# Side-chain changes in a minibinder against a putative acetyltransferase

A lone tryptophan, carried on a loop, marks the binding site of this putative acetyltransferase from Rhodobacterales. The binder is a helical protein of 70 residues. All structures and binding effects described here come from computation, and none has been measured.

Target sequence: MTTVTFEMTTPADIPALQRVLDETHLFPSEILPDMLAPMLAGDSPARWLTCQRDGEAIGLCFAEPEELTDGTWNMRALALHPQYQGQGLGAALTRALEDQLRAEGQRLIIVDTSGTDDFAQTRGFYCHIGYNQVACIPDYWAKGDDKIVFSKPL

Starting binder: RRRDDAERRRERRRARRQGIVDGSPLFTASDRAFDIADELGDDDPEDRRRAVVALFWLFVFGPSYLRRRR

Predicted complex (target, then binder):
């Protein structure tokens, strides 16, 4: 029987998550301990969740509060190891984040993503899990690469 | 070797499409770090990787690192 869990990221997850980062190229995997350190030390409200399958970390998401707001959070990153795509795990990991934030009384999640063709499937993913496109800022990331903002009320 | 640099950038972007991967601010910082490291022209892959890591660290943590604690 396969067990999938979604829990706050711990130091034990780091080696496997670094492999996820290496395979997805989200960011240089060497930095992951430094990015986690404020949350692990209790110095940051940031939320790092790990998707584990039979005890092995296979994906992550990262969210933090939007500055100067009350209860608005930005999911900065979402990544699953390529071997586990097409199994609904991205939706489940995002739902786990949403459920935690909702239980805490938070109000809104936003996501800033790319408007390029490379991210058309990603934009479709957010639509399918109940996010709405609420803004487009032309040429935001670079010329020809718009910022598309999605949101979902909690 | 500008063609080699463009090929490496394209390969990173293709890999991002192979799984569920999203994090456009982090991609932007990462691509800037790779672009700068490539412009420096170091042919040793390990030295290039170390430069990418250092640049990405600076982009993400640099402003906060330079602030004084009070």
């Amino acid at each position: 029987m396969t067990t999938v869990t979604f829990e706050m990221t711990t130091p034990a997850d780091i080696p496997a998550l670094q492999r996820v980062l290496d395979e997805t190229h989200l960011f240089p995997s060497e930095i992951l301990p430094d990015m986690l350190a404020p949350m692990l030390a209790g110095d940051s409200p940031a939320r790092w969740l790990t998707c584990q399958r039979d005890g092995e970390a296979i994906g992550l998401c990262f969210a933090e509060p939007e500055e100067l707001t009350d209860g608005t959070w930005n999911m900065r990153a979402l990544a699953l190891h390529p071997q586990y795509q097409g199994q609904g795990l991205g939706a489940a990991l995002t739902r786990a984040l949403e459920d935690q934030l909702r239980a805490e009384g938070q109000r809104l999640i936003i996501v800033d993503t790319s408007g390029t063709d490379d991210f058309a499937q990603t934009r479709g993913f957010y639509c399918h899990i109940g996010y709405n496109q609420v803004a487009c800022i032309p040429d935001y990331w670079a010329k020809g690469d718009d910022k598309i903002v999605f949101s979902k009320p909690l | 070797r500008r063609r080699d640099d463009a090929e490496r950038r394209r390969e990173r972007r293709r890999a991002r499409r192979q799984g569920i991967v999203d994090g456009s601010p982090l991609f932007t910082a990462s691509d800037r770090a790779f672009d700068i490291a490539d412009e420096l022209g170091d042919d040793d892959p390990e030295d290039r990787r170390r430069a990418v890591v250092a640049l990405f660290w600076l982009f993400v943590f640099g402003p906060s690192y330079l602030r004084r604690r009070r």

Each variant is made from the running best, initially the starting binder, and compared with it.

## D22P

Binder loop residue D22 pairs its backbone with target L78, hydrogen-bonds to T113 and Y126, and rests against T122. With proline here, predicted affinity is lower, and no reliable binding mode emerges. Proline lacks both a backbone NH and a carboxylate, so it probably cannot sustain these bonds.

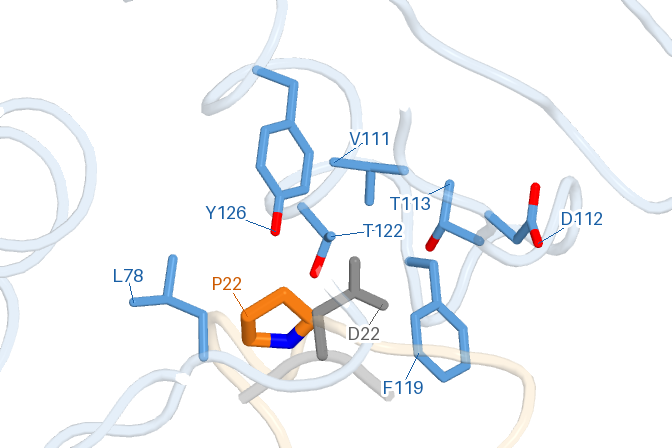
D22P near target L78, T113 and Y126, with the old side chain gray, the new one orange and target residues blue. These views use one predicted model apiece and draw its polar contacts as dashes; the text follows the consensus of the predictions, so the two can differ.

## F56L

In the binder's third helix, F56 lies against target F27, P28 and I31. The leucine variant ranks worse. Its placement is uncertain, but the smaller side chain may cover this nonpolar patch less well.

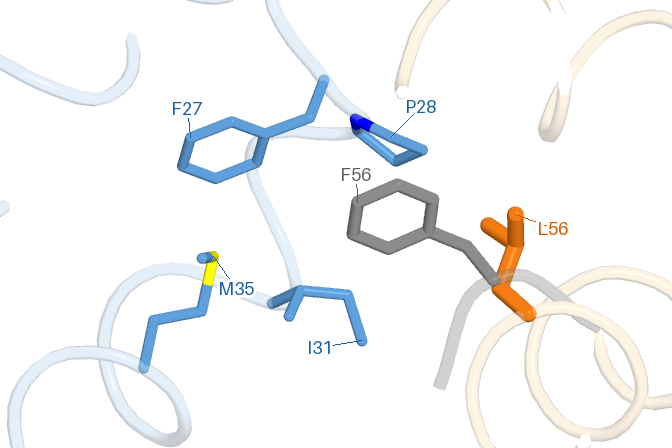
F56L overlaid on the earlier pose, beside target F27, P28 and I31.

## L26S

Binder L26, in the second helix, touches target F27. Computed binding goes down with serine, and the complex has no dependable structure. A small polar group likely gives up useful hydrophobic contact.

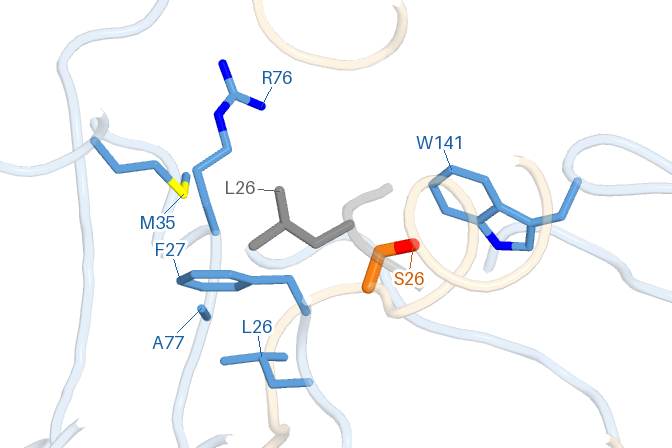
L26S superimposed on the earlier pose, near target F27, M35 and R76.

## L26F

The same binder leucine, next to target F27, now becomes phenylalanine. This change is predicted to boost binding. The ring keeps that contact and reaches target M35, F62, R76 and A77, apparently filling a pocket that leucine only partly occupies. Binder I20 also gains contact with target F125. L26F is carried forward.

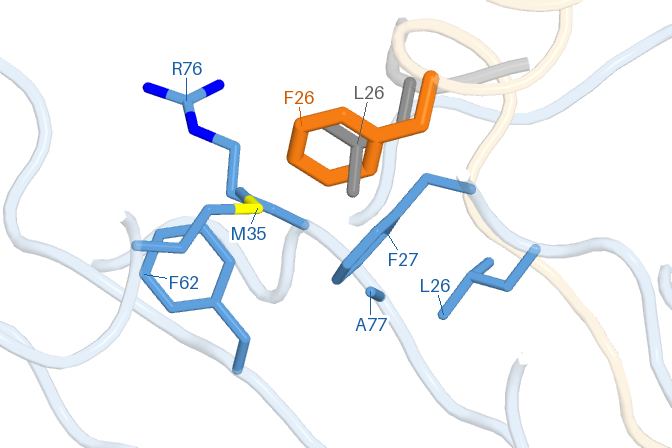
L26F among target F27, M35, F62, R76 and A77.

## I20E/S24V

Binder I20 touches target L78, L80 and F125, while its backbone bonds to L80 and Q85. Binder S24 meets target T113 and W141 and hydrogen-bonds to the S114 backbone. With glutamate and valine in their places, the variant ranks far better and becomes the running best.

Binder E20 keeps the bond to target L80 and adds bonds to the backbone of G86 and G90, where amide groups could suit a carboxylate. Binder V24 nestles among target T113, S114, F119 and W141, trading a hydrogen bond for nonpolar contact. Either change, or both, could account for the gain.

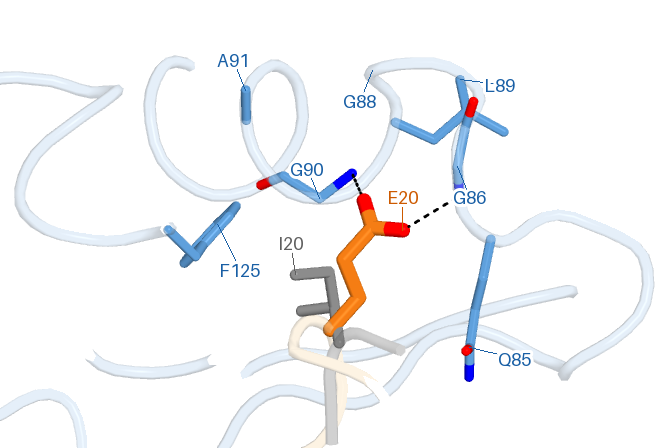
I20E beside target Q85, G86, G90 and F125.

## F26V/S30V

Binder F26 occupies the pocket around target M35 and F62, while binder S30 only grazes target P28. Changing both to valine is expected to reduce affinity sharply. V26 loses target M35 and A77, and V30 gains target F27, P28 and I31. Contacts along the third helix shift too, with binder R49 moving its salt bridge from target E30 to D34. An underfilled pocket and a displaced helix are both plausible causes.

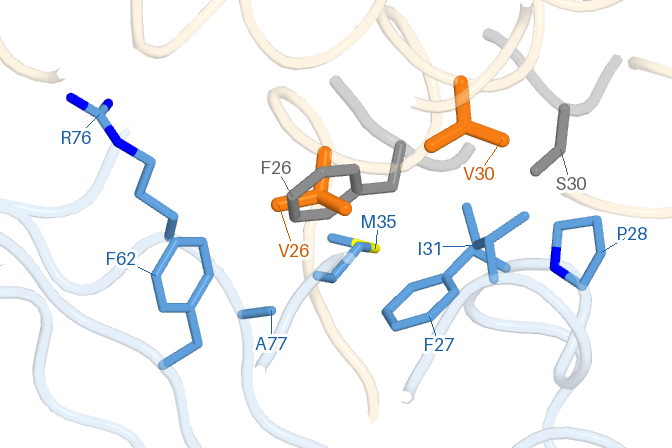
F26V/S30V with target F27, P28, I31, M35 and F62.

## V24G

Glycine replaces binder V24, which sits against target T113, S114, F119 and W141. Predicted affinity is lower. G24 merely brushes target R76, D112 and W141, suggesting that valine's bulk matters, although glycine may also loosen the helix.

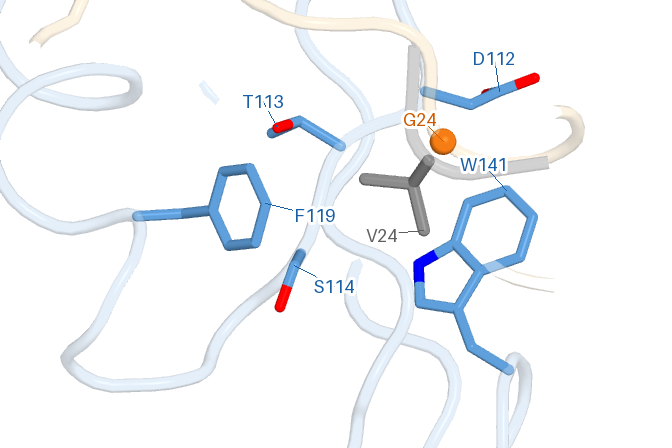
V24G near target T113, S114, F119 and W141.

## A15N

Binder A15, in the first helix, contacts target T24. Asparagine here is predicted to diminish binding. It touches the same residue, so the contacts do not explain the result.

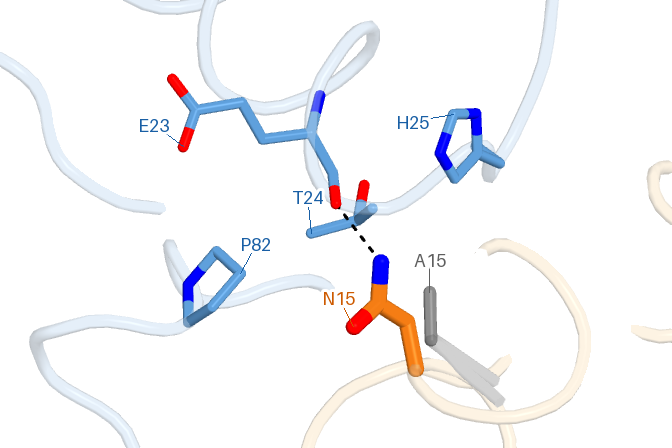
A15N next to target T24 and H25.

## R16V

Binder R16 makes only glancing contact with target T24, H25, D118, F119 and T122. With valine, computed binding goes up. V16 settles against target F119, and its backbone hydrogen-bonds to T122. Binder R8 and E11 now engage target H25, although binder R13 loses its salt bridge to target D118. The compact side chain may let the first helix seat better. R16V joins the running best.

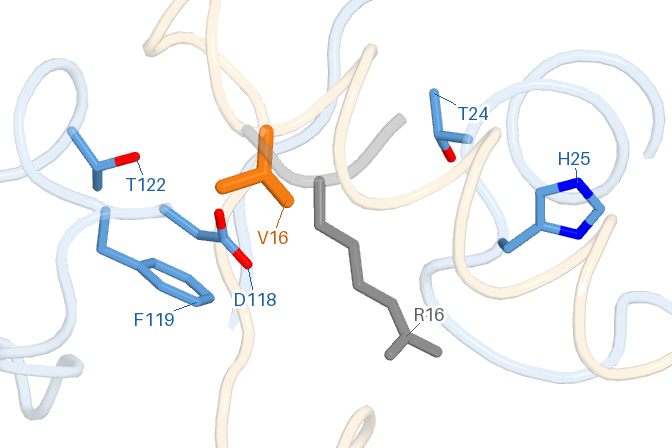
R16V with target H25, D118, F119 and T122.

## E20L

Leucine replaces binder E20, which bonds to the target backbone at L80, G86 and G90. The variant ranks about the same, and the running best keeps glutamate. L20 retains the bond to target L80 and touches P82 and Q85, but loses both glycine bonds. New packing may offset that loss, so the carboxylate appears dispensable.

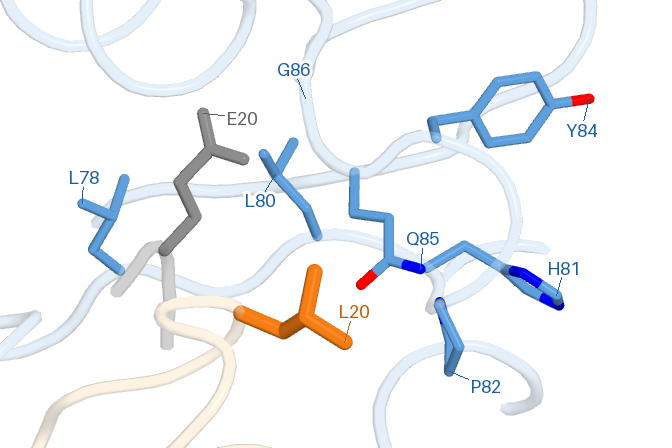
E20L near target L80, P82, Q85 and G86.

## G19Y/T28F

Binder G19 lies at the fringe of target Q121, T122 and F125, and binder T28 skims target W141. With tyrosine and phenylalanine installed, predicted affinity is much lower. The binder cannot be placed reliably. Crowding is a reasonable guess, though either ring could be responsible.

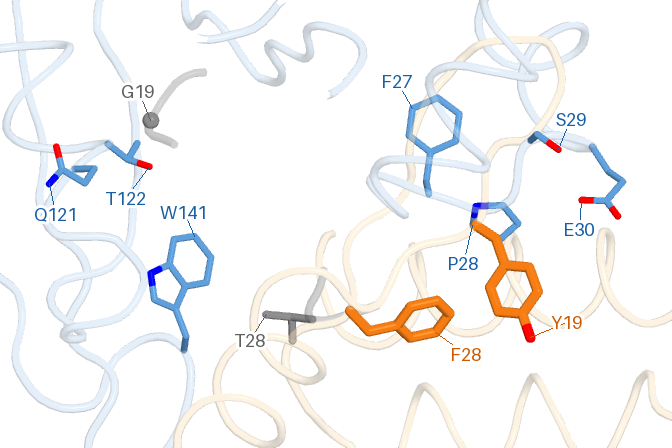
G19Y/T28F overlaid on the earlier pose, near target Q121, T122 and W141.

## F56D/R68V

Binder F56 covers target F27, P28 and I31, whereas R68, in the binder's fourth helix, has no lasting target contact. Changing them to aspartate and valine gives a variant that ranks far worse and has no clear binding mode. A charge against the nonpolar patch is the likelier cause, but the two effects are not separated.

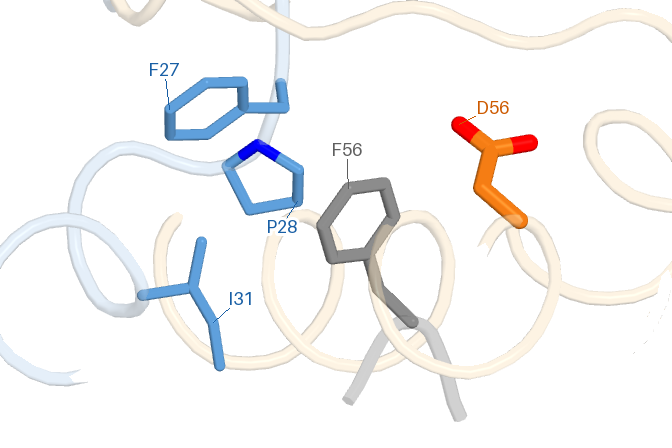
F56D superimposed on the earlier pose, against target F27, P28 and I31.

## R17F

Binder R17 lies along target D118 and forms a salt bridge with it. Phenylalanine is expected to reduce affinity greatly. The new geometry is uncertain, but a neutral ring cannot replace the charge pairing, which probably explains the drop.

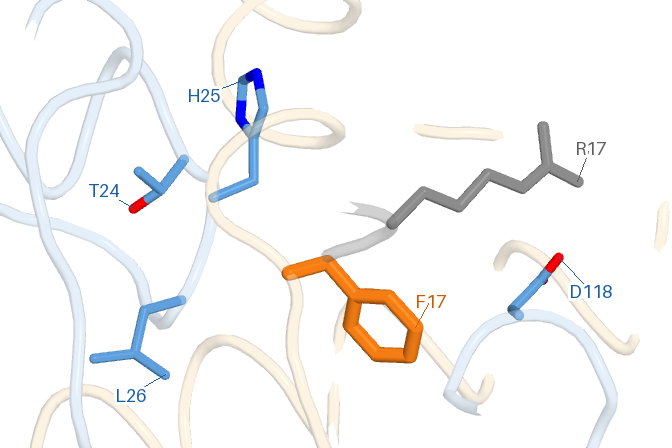
R17F laid over the earlier pose, near target H25 and D118.

## E11S

Binder E11 hydrogen-bonds to target H25. Computed binding goes down steeply with serine, leaving no trustworthy model of the complex. Serine may be too short to reach the histidine, and losing a negative charge could also unsettle this arginine-rich helix.

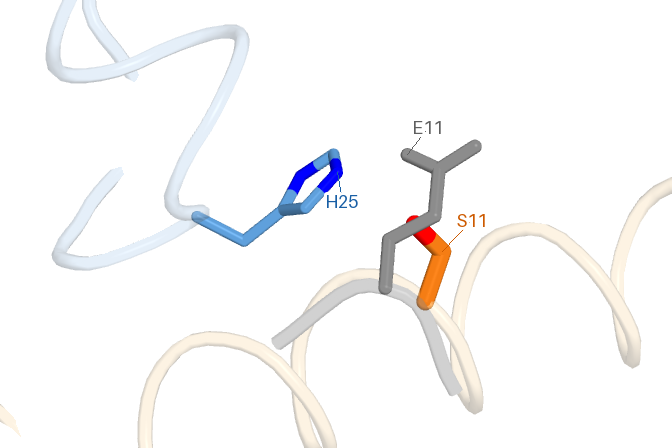
E11S overlaid on the earlier pose, beside target H25.

## V16R/D22T

Binder V16 engages target F119 and T122, and binder D22 bonds to target L78, T113 and Y126. Restoring arginine while introducing threonine is predicted to diminish binding strongly. T22 keeps the backbone pairing with target L78 but loses the other hydrogen bonds. R16 again makes only slight contact, and binder R8 and E11 release target H25. Both changes probably contribute, given the earlier comparison at position 16.

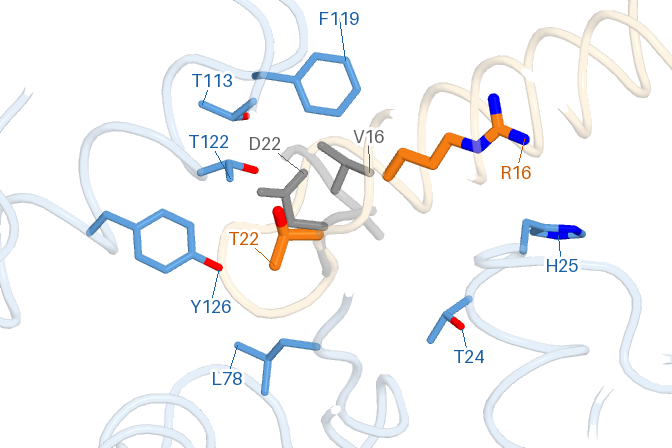
V16R/D22T among target H25, L78, T113, F119 and Y126.

## G19F

Binder G19, in faint contact with target Q121, T122 and F125, becomes phenylalanine. The variant ranks far worse, and its position on the target is unresolved. The loop may lack room for a ring, or may need a backbone shape that favors glycine.

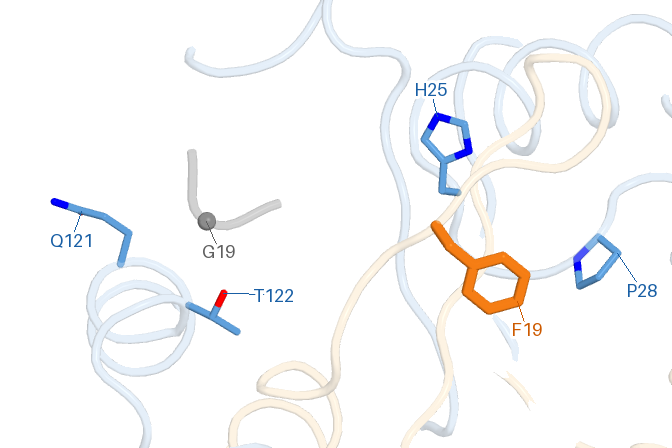
G19F laid over the earlier pose, near target Q121 and T122.

## The design with R16V/I20E/S24V/L26F

The overall best carries these four changes. It ranks far better than the start, and its interface is predicted with confidence.

Final binder: RRRDDAERRRERRRAVRQGEVDGVPFFTASDRAFDIADELGDDDPEDRRRAVVALFWLFVFGPSYLRRRR

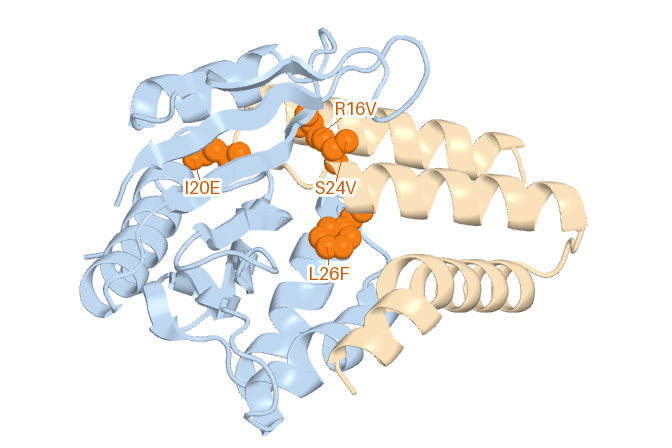
The whole final complex, with the target pale blue, the binder pale orange and the changed side chains as orange spheres.

## What this target wants from a binder

The predictions favor a binder loop that pairs its backbone with target L78 and L80, with glycine at binder position 19 and aspartate at 22. Position 20 accepts glutamate or leucine.

Around this loop, they favor nonpolar side chains sized to their sites: valine at binder position 16 against target F119, valine at 24 against target F119 and W141, phenylalanine at 26 in the target's M35 and F62 pocket, and phenylalanine at 56 over target F27, P28 and I31. In the first helix, they favor alanine at 15, glutamate at 11 for target H25, and arginine at 17 for target D118.

The binder changes they disfavor are aromatic rings at 17 or 19, proline at 22, glycine at 24, serine at 11, asparagine at 15, and smaller or polar side chains at 26 and 56.